Q: Which surface of the target does this nanobody cover? The target is a LytTR family transcriptional regulator DNA-binding domain-containing protein from Aquirufa antheringensis.

Target: MFVKDGFLFNRMSLRIKINDILWIKGLGNYSILILKNGRTYTSSRTLKVFELLLKEHGFIRPSKFSLVNLAYVIMPSKTPVSILQLKPTLEKIPVSRRRHAEIANLLLQYNS

Starting nanobody: EVQLVESGGGLVQAGGSLRLSCVASGIIIRDHRMAWYRQPPGNERDWVATIHGTQTAYADSVKGRFTVSRDNAKNTLYLQMNSLEPEDTATYYCWDIDNRIWGQGTLVTVSS

Backbone model:
């Protein structure tokens, strides 16, 4: 259940704050939320559902498999931006070829 | 049992240098994702740097001035801090991302 600043997971009696989410990995009809503290949570919601719910919370979609919190992206030093690296984990998230320009522009706007 | 213990903090003049250490016991950190964070007075913890294997990454505010490194024989993480500025004043914490363990912190005060 989406609430003001997070998600409630009834099965775990847990509230996950949006600011704690590094990125979300899509697995067909399911998603995995990957948190900044290294914990992961599986959701029965699709990545598209999370993309919609997080539309105004600084998340970008570098591919059909990933939704990434811009707050944790380490600013890339090279173009084209084909991989996003996340702090603090150094996880590398591929950017699909057709999204290279879009993602580069979003990064410039977010960190300006 | 499992501990991260930071040391090397203190008072230093602007432009000076310090080397912080984080000694791990009860775990072997060789292949772990290890990070430094800092918490300025009255603020939240901010990411400073991460090391994993030979990979390093830094916050923009410290790039070129700070270097993270690891001595596997001593099971110790280091942060070399050069060209210190008053805004570097903070409590510095080491963080083992893979084990989700924080150190207790070491205070760095940079005076003008």
């Amino acid at each position: 259940m989406f609430v003001k600043d997070g998600f409630l997971f009834n099965r775990m009696s847990l509230r996950i704050k949006i600011n704690d989410i590094l990125w979300i990995k899509g697995l067909g009809n399911y998603s995995i939320l990957i948190l900044k503290n290294g914990r992961t949570y599986t959701s029965s919601r699709t990545l598209k559902v999370f993309e919609l719910l997080l539309k105004e919370h600084g998340f970008i979609r570098p591919s059909k498999f990933s939704l990434v919190n811009l707050a944790y992206v380490i600013m890339p030093s090279k173009t084209p931006v084909s991989i996003l690296q996340l702090k603090p984990t150094l996880e590398k998230i591929p950017v699909s070829r057709r999204r290279h320009a879009e993602i580069a522009n979003l990064l410039l706007q977010y960190n300006s | 049992e499992v501990q991260l213990v930071e040391s090397g903090g203190g008072l230093v003049q602007a432009g000076g240098s310090l080397r912080l250490s984080c000694v791990a016991s009860g775990i072997i950190i060789r292949d772990h994702r290890m990070a430094w964070y800092r918490q300025p007075p009255g603020n939240e913890r901010d990411w400073v740097a991460t090391i994993h294997g030979t990979q390093t990454a830094y916050a923009d505010s410290v790039k070129g001035r700070f270097t993270v490194s690891r001595d596997n024989a001593k099971n110790t993480l280091y942060l070399q801090m050069n060209s210190l500025e008053p805004e570097d004043t903070a409590t510095y914490y080491c963080w083992d991302i893979d084990n989700r363990i924080w150190g207790q912190g070491t205070l760095v005060t940079v005076s003008s």

A: It covers mainly the target's loop from Lys87 to Thr89, with Leu90 and Ile74 nearby, plus a patch at Asn37 and Arg39. Numbering is sequential along each chain, rather than by an antibody scheme. All structures and binding outcomes here are computed, not measured.

Q: Does changing the binder's isoleucine 97 to histidine improve binding?

A: No, predicted binding is far worse. Ile97, in CDR3, rests against the target's Pro88 and Thr89, and the variant has no reliable pose. A polar ring may suit that spot less than a branched hydrocarbon.

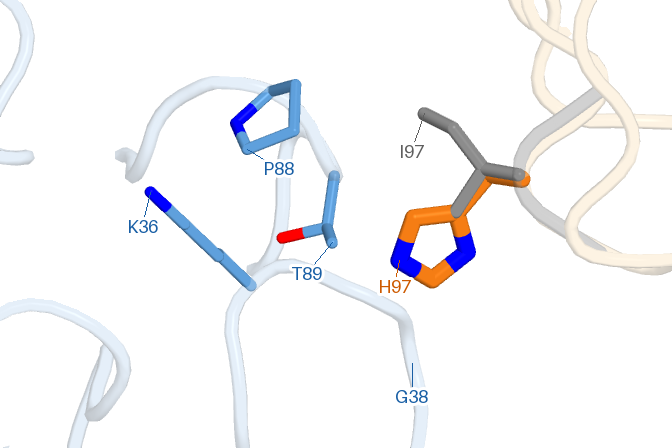
Isoleucine 97 to histidine, overlaid on the earlier pose near Pro88 and Thr89, with the old side chain gray, the new orange and target residues blue. In every panel, a dashed line is a polar contact in that particular model; some don't hold up in repeat predictions, and the text doesn't count them.

Q: Is the target held more firmly with arginine 33 to histidine plus alanine 57 to tryptophan?

A: No, much less firmly, in the prediction. Arg33 in CDR1 lies against the target's Thr89, while Ala57 in CDR2 grazes Ile74 and Leu90. The variant cannot be placed confidently, and either substitution could be responsible.

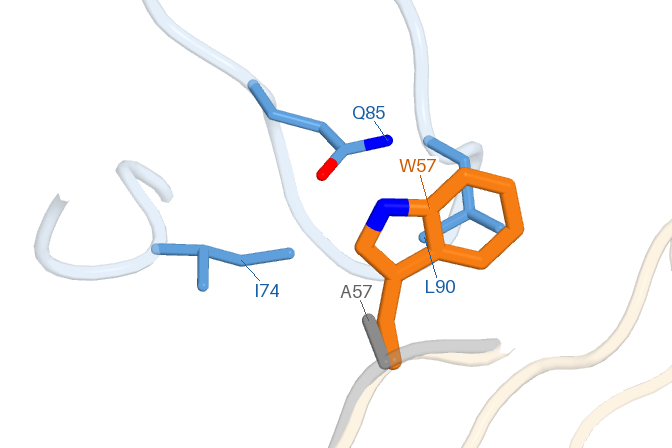
Alanine 57 to tryptophan, overlaid on the earlier pose near Ile74, Gln85 and Leu90.

Q: How does arginine 33 to histidine alone rank?

A: The starting design is predicted to bind far more strongly. No dependable pose emerges; perhaps the shorter histidine cannot replace arginine's contact with the target's Thr89.

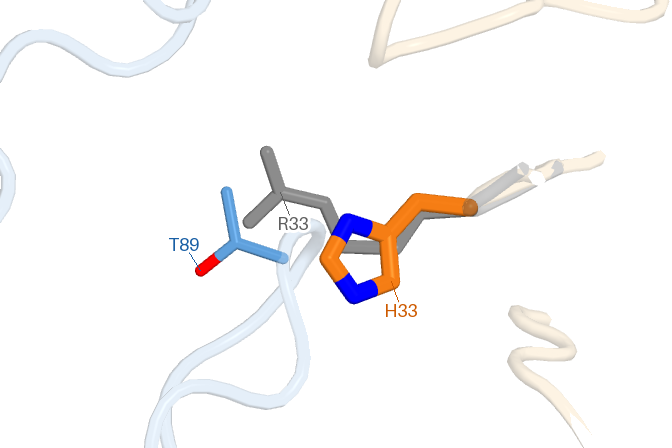
Arginine 33 to histidine, overlaid on the earlier pose beside Thr89.

Q: Do glutamine 55 to arginine and isoleucine 97 to valine gain or lose affinity?

A: They lose much predicted affinity, leaving the pose uncertain. Gln55 in CDR2 skims the target's Gln85, Leu90 and Lys92. Arginine might repel that lysine, and valine offers less bulk against Pro88 and Thr89, but the effects are not separated.

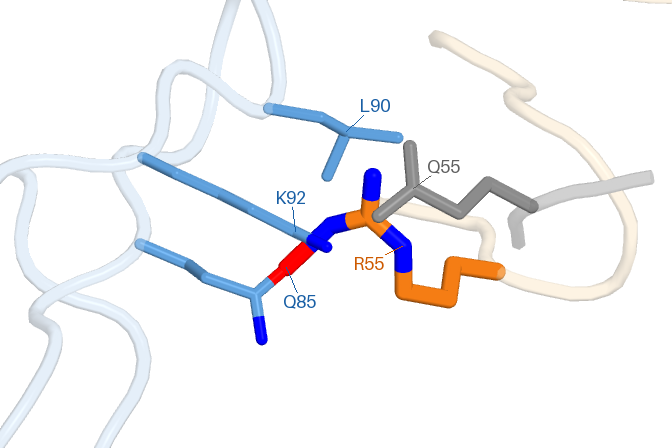
Glutamine 55 to arginine near Gln85, Leu90 and Lys92.

Q: Which way does alanine 57 to tryptophan alone shift affinity?

A: Sharply downward, by prediction, with no trustworthy pose. In this arrangement, the large ring may not fit where alanine brushes the target's Ile74 and Leu90.

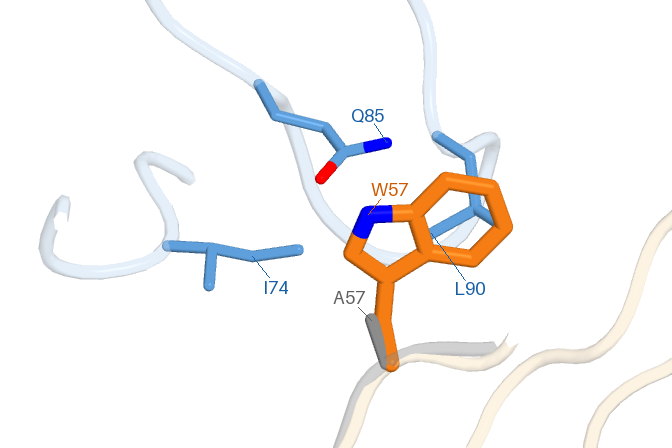
Alanine 57 to tryptophan, overlaid on the earlier pose beside Ile74 and Leu90.

Q: Could glutamine 55 to glutamate weaken the interaction?

A: Unlikely; it is predicted to strengthen it. Where glutamine hardly touches, glutamate hydrogen-bonds to the target's Gln85, lies against Leu90 and forms a salt bridge with Lys92. The side chains are similar in size, so the negative charge probably explains the gain. This becomes the working design.

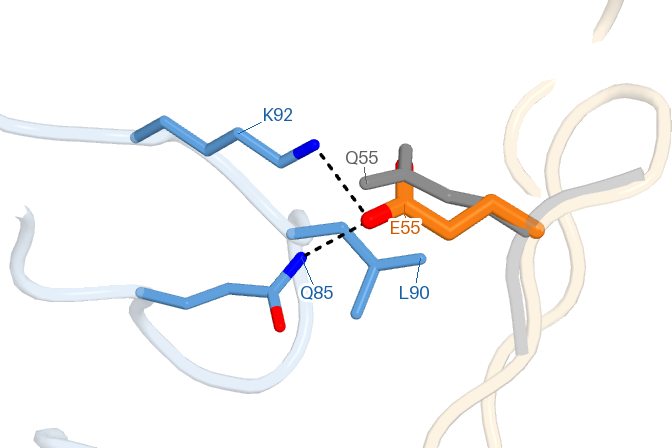
Glutamine 55 to glutamate beside Gln85, Leu90 and Lys92.

Q: Do isoleucine 28 to threonine and threonine 50 to proline improve on that?

A: Yes, predicted binding goes up, and both are kept. Position 28 in CDR1 makes no steady contact either way. In CDR2, Pro50 gives up threonine's hydrogen bond to the target's Pro88 backbone but sits against Thr89 as well as Pro88 and Leu90.

The pose shifts. The binder's Arg33 trades packing on Thr89 for a hydrogen bond to its backbone and a salt bridge with Glu91. The binder's Tyr37 leaves Pro88 to hydrogen-bond with the Lys36 backbone, and its Trp47 leaves Ile74. Proline seems the likelier cause, though this step does not isolate it.

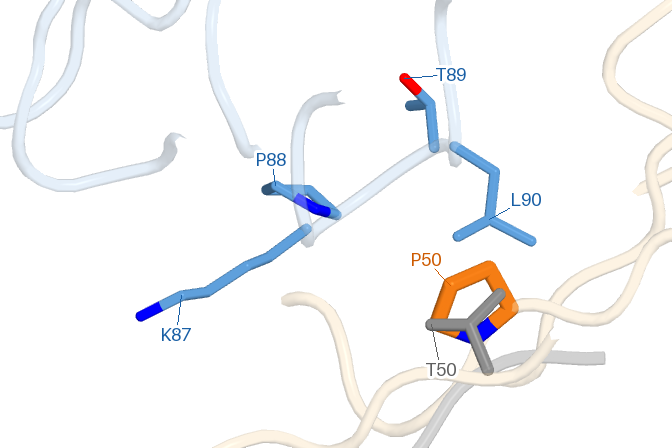
Threonine 50 to proline beside Pro88, Thr89 and Leu90.

Q: Is binding firmer with arginine 33 to histidine, proline 50 to serine and tryptophan 95 to arginine?

A: No, it is modelled as far weaker, with no settled pose. The substitutions remove the salt bridge to the target's Glu91, the proline against Pro88 to Leu90, and a CDR3 ring against Gly38. Any could matter.

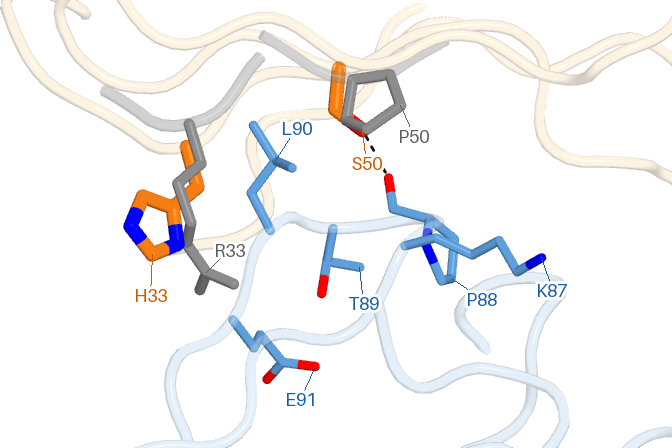
Proline 50 to serine and arginine 33 to histidine along Lys87 to Glu91.

Q: How does arginine 33 to histidine alone rank against the current working design?

A: The working design is predicted to be stronger. His33 meets the target's Leu90 and Glu91, and the binder's His52 reaches Leu90, while its Ala57 leaves Lys87. The new packing apparently does not repay arginine's lost hydrogen bond and salt bridge.

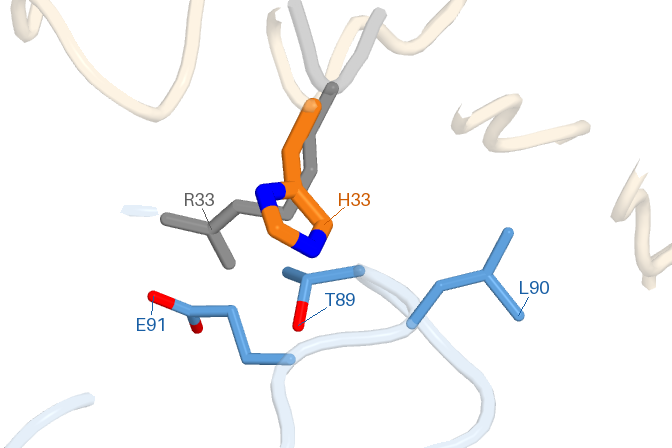
Arginine 33 to histidine near Thr89, Leu90 and Glu91.

Q: Does alanine 57 to tryptophan gain or lose affinity now?

A: Neither; predicted affinity is about the same. Tryptophan keeps alanine's contact with the target's Lys87 and adds Ile74, but the binder's Glu55 loses its salt bridge to Lys92. These may cancel, and the working design stays.

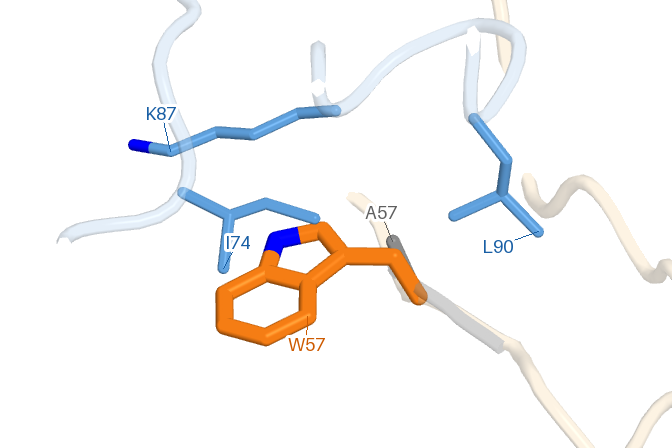
Alanine 57 to tryptophan beside Ile74 and Lys87.

Q: Where do arginine 33 to methionine and glutamate 55 to tryptophan send affinity?

A: Steeply down, the prediction says, without a credible pose. Neither uncharged replacement can form the salt bridges to the target's Glu91 and Lys92, a plausible reason.

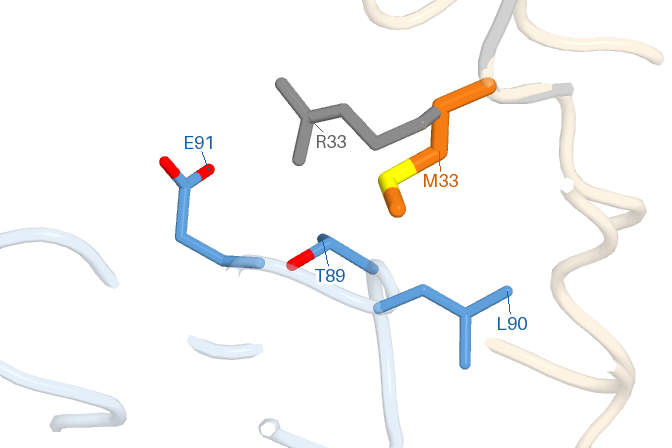
Arginine 33 to methionine, overlaid on the earlier pose near Thr89 and Glu91.

Q: Could arginine 33 to histidine, alanine 57 to tryptophan and tryptophan 95 to phenylalanine together weaken binding?

A: Unlikely; they are predicted to strengthen it, and all three enter the working design. His33 swaps arginine's polar bonds for packing on the target's Leu90 and Glu91, Trp57 spans Ile74 and Lys87, and the smaller Phe95 only brushes Gly38.

The binder's His52 gains Leu90 and its Ile97 gains Glu91, although its Asp98 approaches that same negative charge. Framework hydrogen bonds to the target's Lys36 and Asn37 disappear. Neither His33 nor Trp57 helps alone, and Phe95 is never tried alone, so the credit goes to the combination.

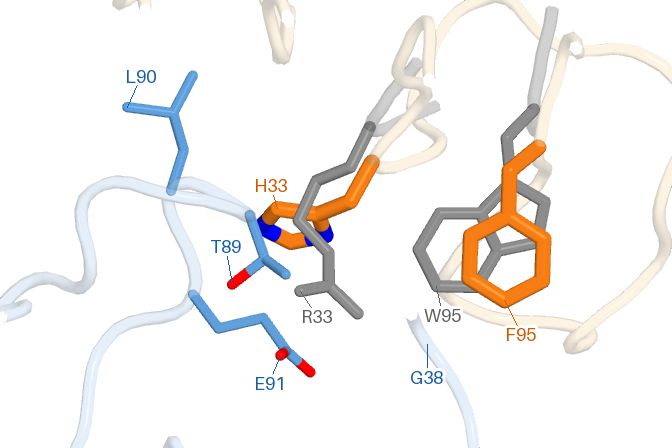
Arginine 33 to histidine and tryptophan 95 to phenylalanine, with Gly38, Leu90 and Glu91.

Q: Does proline 50 to serine improve binding?

A: No, predicted binding is far worse, and the pose becomes unreliable. Small, polar serine probably cannot replace the rigid ring's fit against the target's Pro88, Thr89 and Leu90.

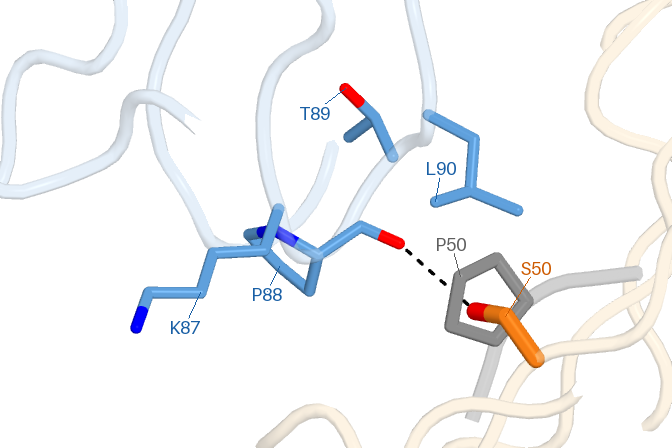
Proline 50 to serine beside Pro88, Thr89 and Leu90.

Q: Is the hold firmer with histidine 33 to tyrosine, proline 50 to leucine and glutamate 55 to valine?

A: No, it is expected to be much looser, with no convincing pose. Larger side chains may crowd the target's Pro88 to Glu91, and valine cannot make glutamate's bonds to Gln85 and Lys92. The blame cannot be divided.

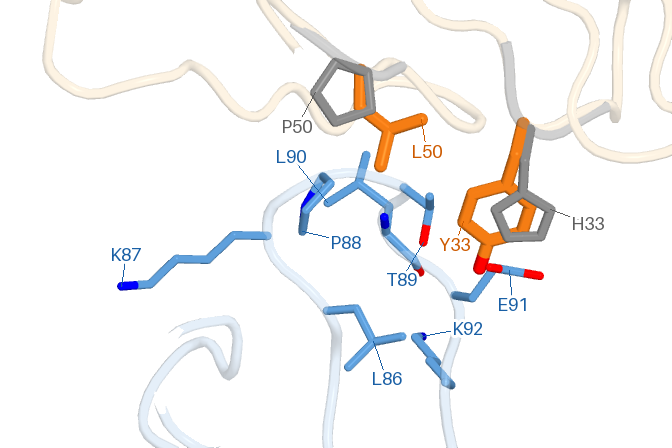
Histidine 33 to tyrosine and proline 50 to leucine, overlaid on the earlier pose along Leu86 to Lys92.

Q: How does proline 50 to arginine with threonine 56 to glutamine rank?

A: The working design is computed to be far stronger, and the variant's placement is uncertain. Arginine puts a long, charged chain where proline meets the target's Pro88 to Leu90. Thr56 in CDR2 only grazes Leu90, but its replacement could also contribute.

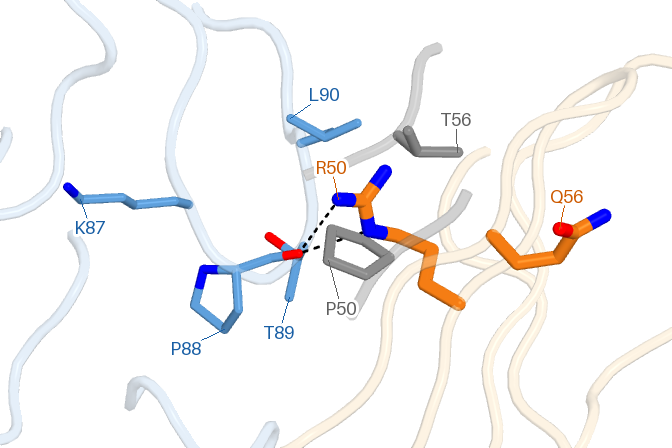
Proline 50 to arginine and threonine 56 to glutamine near Lys87 to Leu90.

Q: Does threonine 56 to glutamate gain or lose affinity?

A: It loses a great deal of predicted affinity. Threonine's light touch on the target's Leu90 gives way to no steady contact, which hardly explains so large a drop.

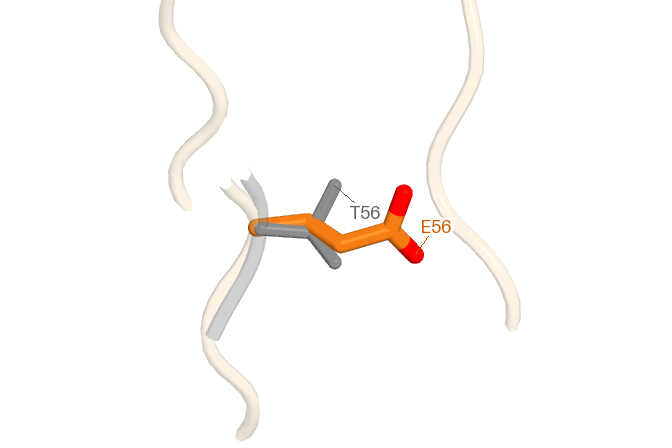
Threonine 56 to glutamate, with the old binder overlaid on the new pose and no target residue close enough to draw.

Q: Which way does threonine 56 to valine move affinity?

A: Far downward, as modelled. Valine grazes the target's Leu90 just as threonine does, yet the binder's Glu55 loses its salt bridge to Lys92 and its Trp102 leaves Gly38. Valine and glutamate both lack threonine's hydroxyl, which may help shape CDR2.

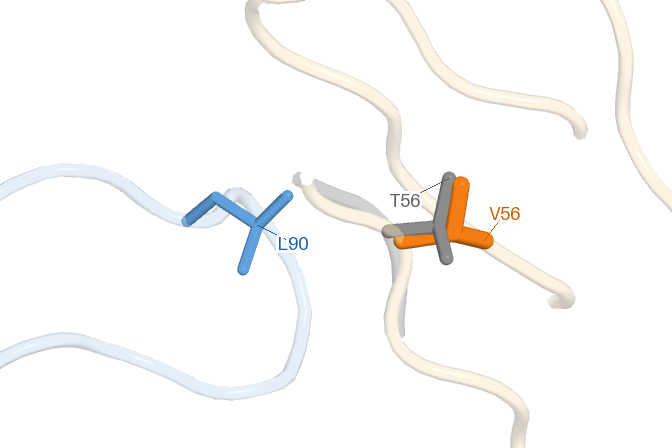
Threonine 56 to valine beside Leu90.

Q: Could histidine 33 to aspartate, alanine 35 to serine and proline 50 to glutamine weaken the interaction?

A: Yes, they are predicted to weaken it greatly, leaving no clear pose. Aspartate may repel the target's Glu91, while serine and glutamine put polar groups by Pro88, which Ala35 in CDR1 brushes and Pro50 rests on. None is isolated.

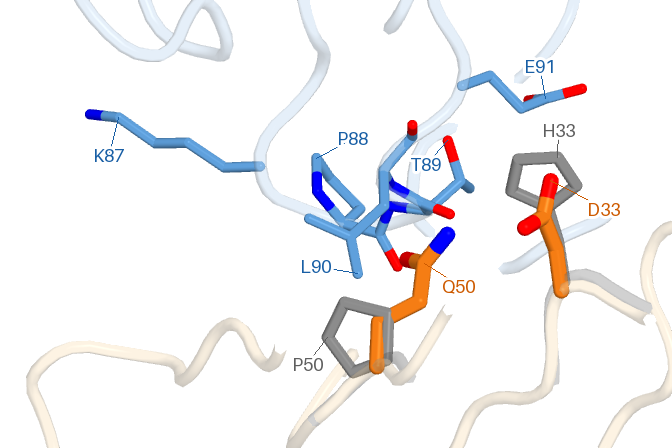
Proline 50 to glutamine and histidine 33 to aspartate, overlaid on the earlier pose along Lys87 to Glu91.

Q: Do alanine 35 to proline and arginine 100 to lysine improve binding?

A: No, predicted binding is far worse, with the pose in doubt. Proline could distort the binder's backbone near the target's Pro88, and lysine may not reproduce the hydrogen bond from Arg100 in CDR3 to the target's Gly38 backbone.

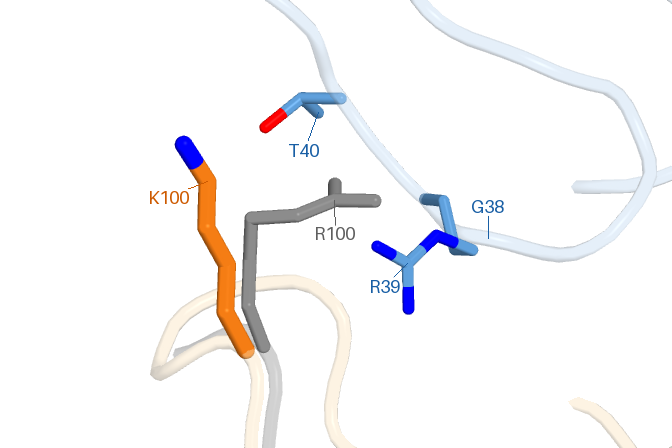
Arginine 100 to lysine, overlaid on the earlier pose near Gly38, Arg39 and Thr40.

Q: Which design is best overall?

A: The one carrying Thr28, His33, Pro50, Glu55, Trp57 and Phe95. It is predicted to bind far better than the start, with a confidently modelled interface.

Final nanobody: EVQLVESGGGLVQAGGSLRLSCVASGITIRDHHMAWYRQPPGNERDWVAPIHGTETWYADSVKGRFTVSRDNAKNTLYLQMNSLEPEDTATYYCFDIDNRIWGQGTLVTVSS

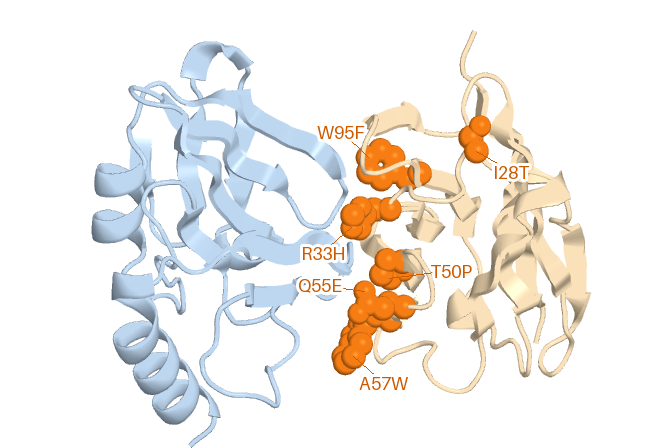
The final complex, with the target pale blue, the binder pale orange and side chains that differ from the start as orange spheres.

Q: What does this target want from a binder?

A: The predictions favor close packing along the target's Lys87 to Glu91, supplied by the binder's Pro50, Trp47, Ile97, His33 and His52. They favor a negative charge at binder position 55, facing Gln85 and Lys92, with threonine retained at 56. The binder's Trp57, against Ile74 and Lys87, and its His33 pay off only when introduced together with Phe95.

On the other flank, the binder's Asp46 pairs with the target's Lys36, its Tyr37 meets Asn37, and its Arg100 and Trp102 contact Gly38, though none is tested alone. The predictions argue against replacing Pro50 or Thr56, removing the charge at 55, or judging a substitution apart from its neighbours.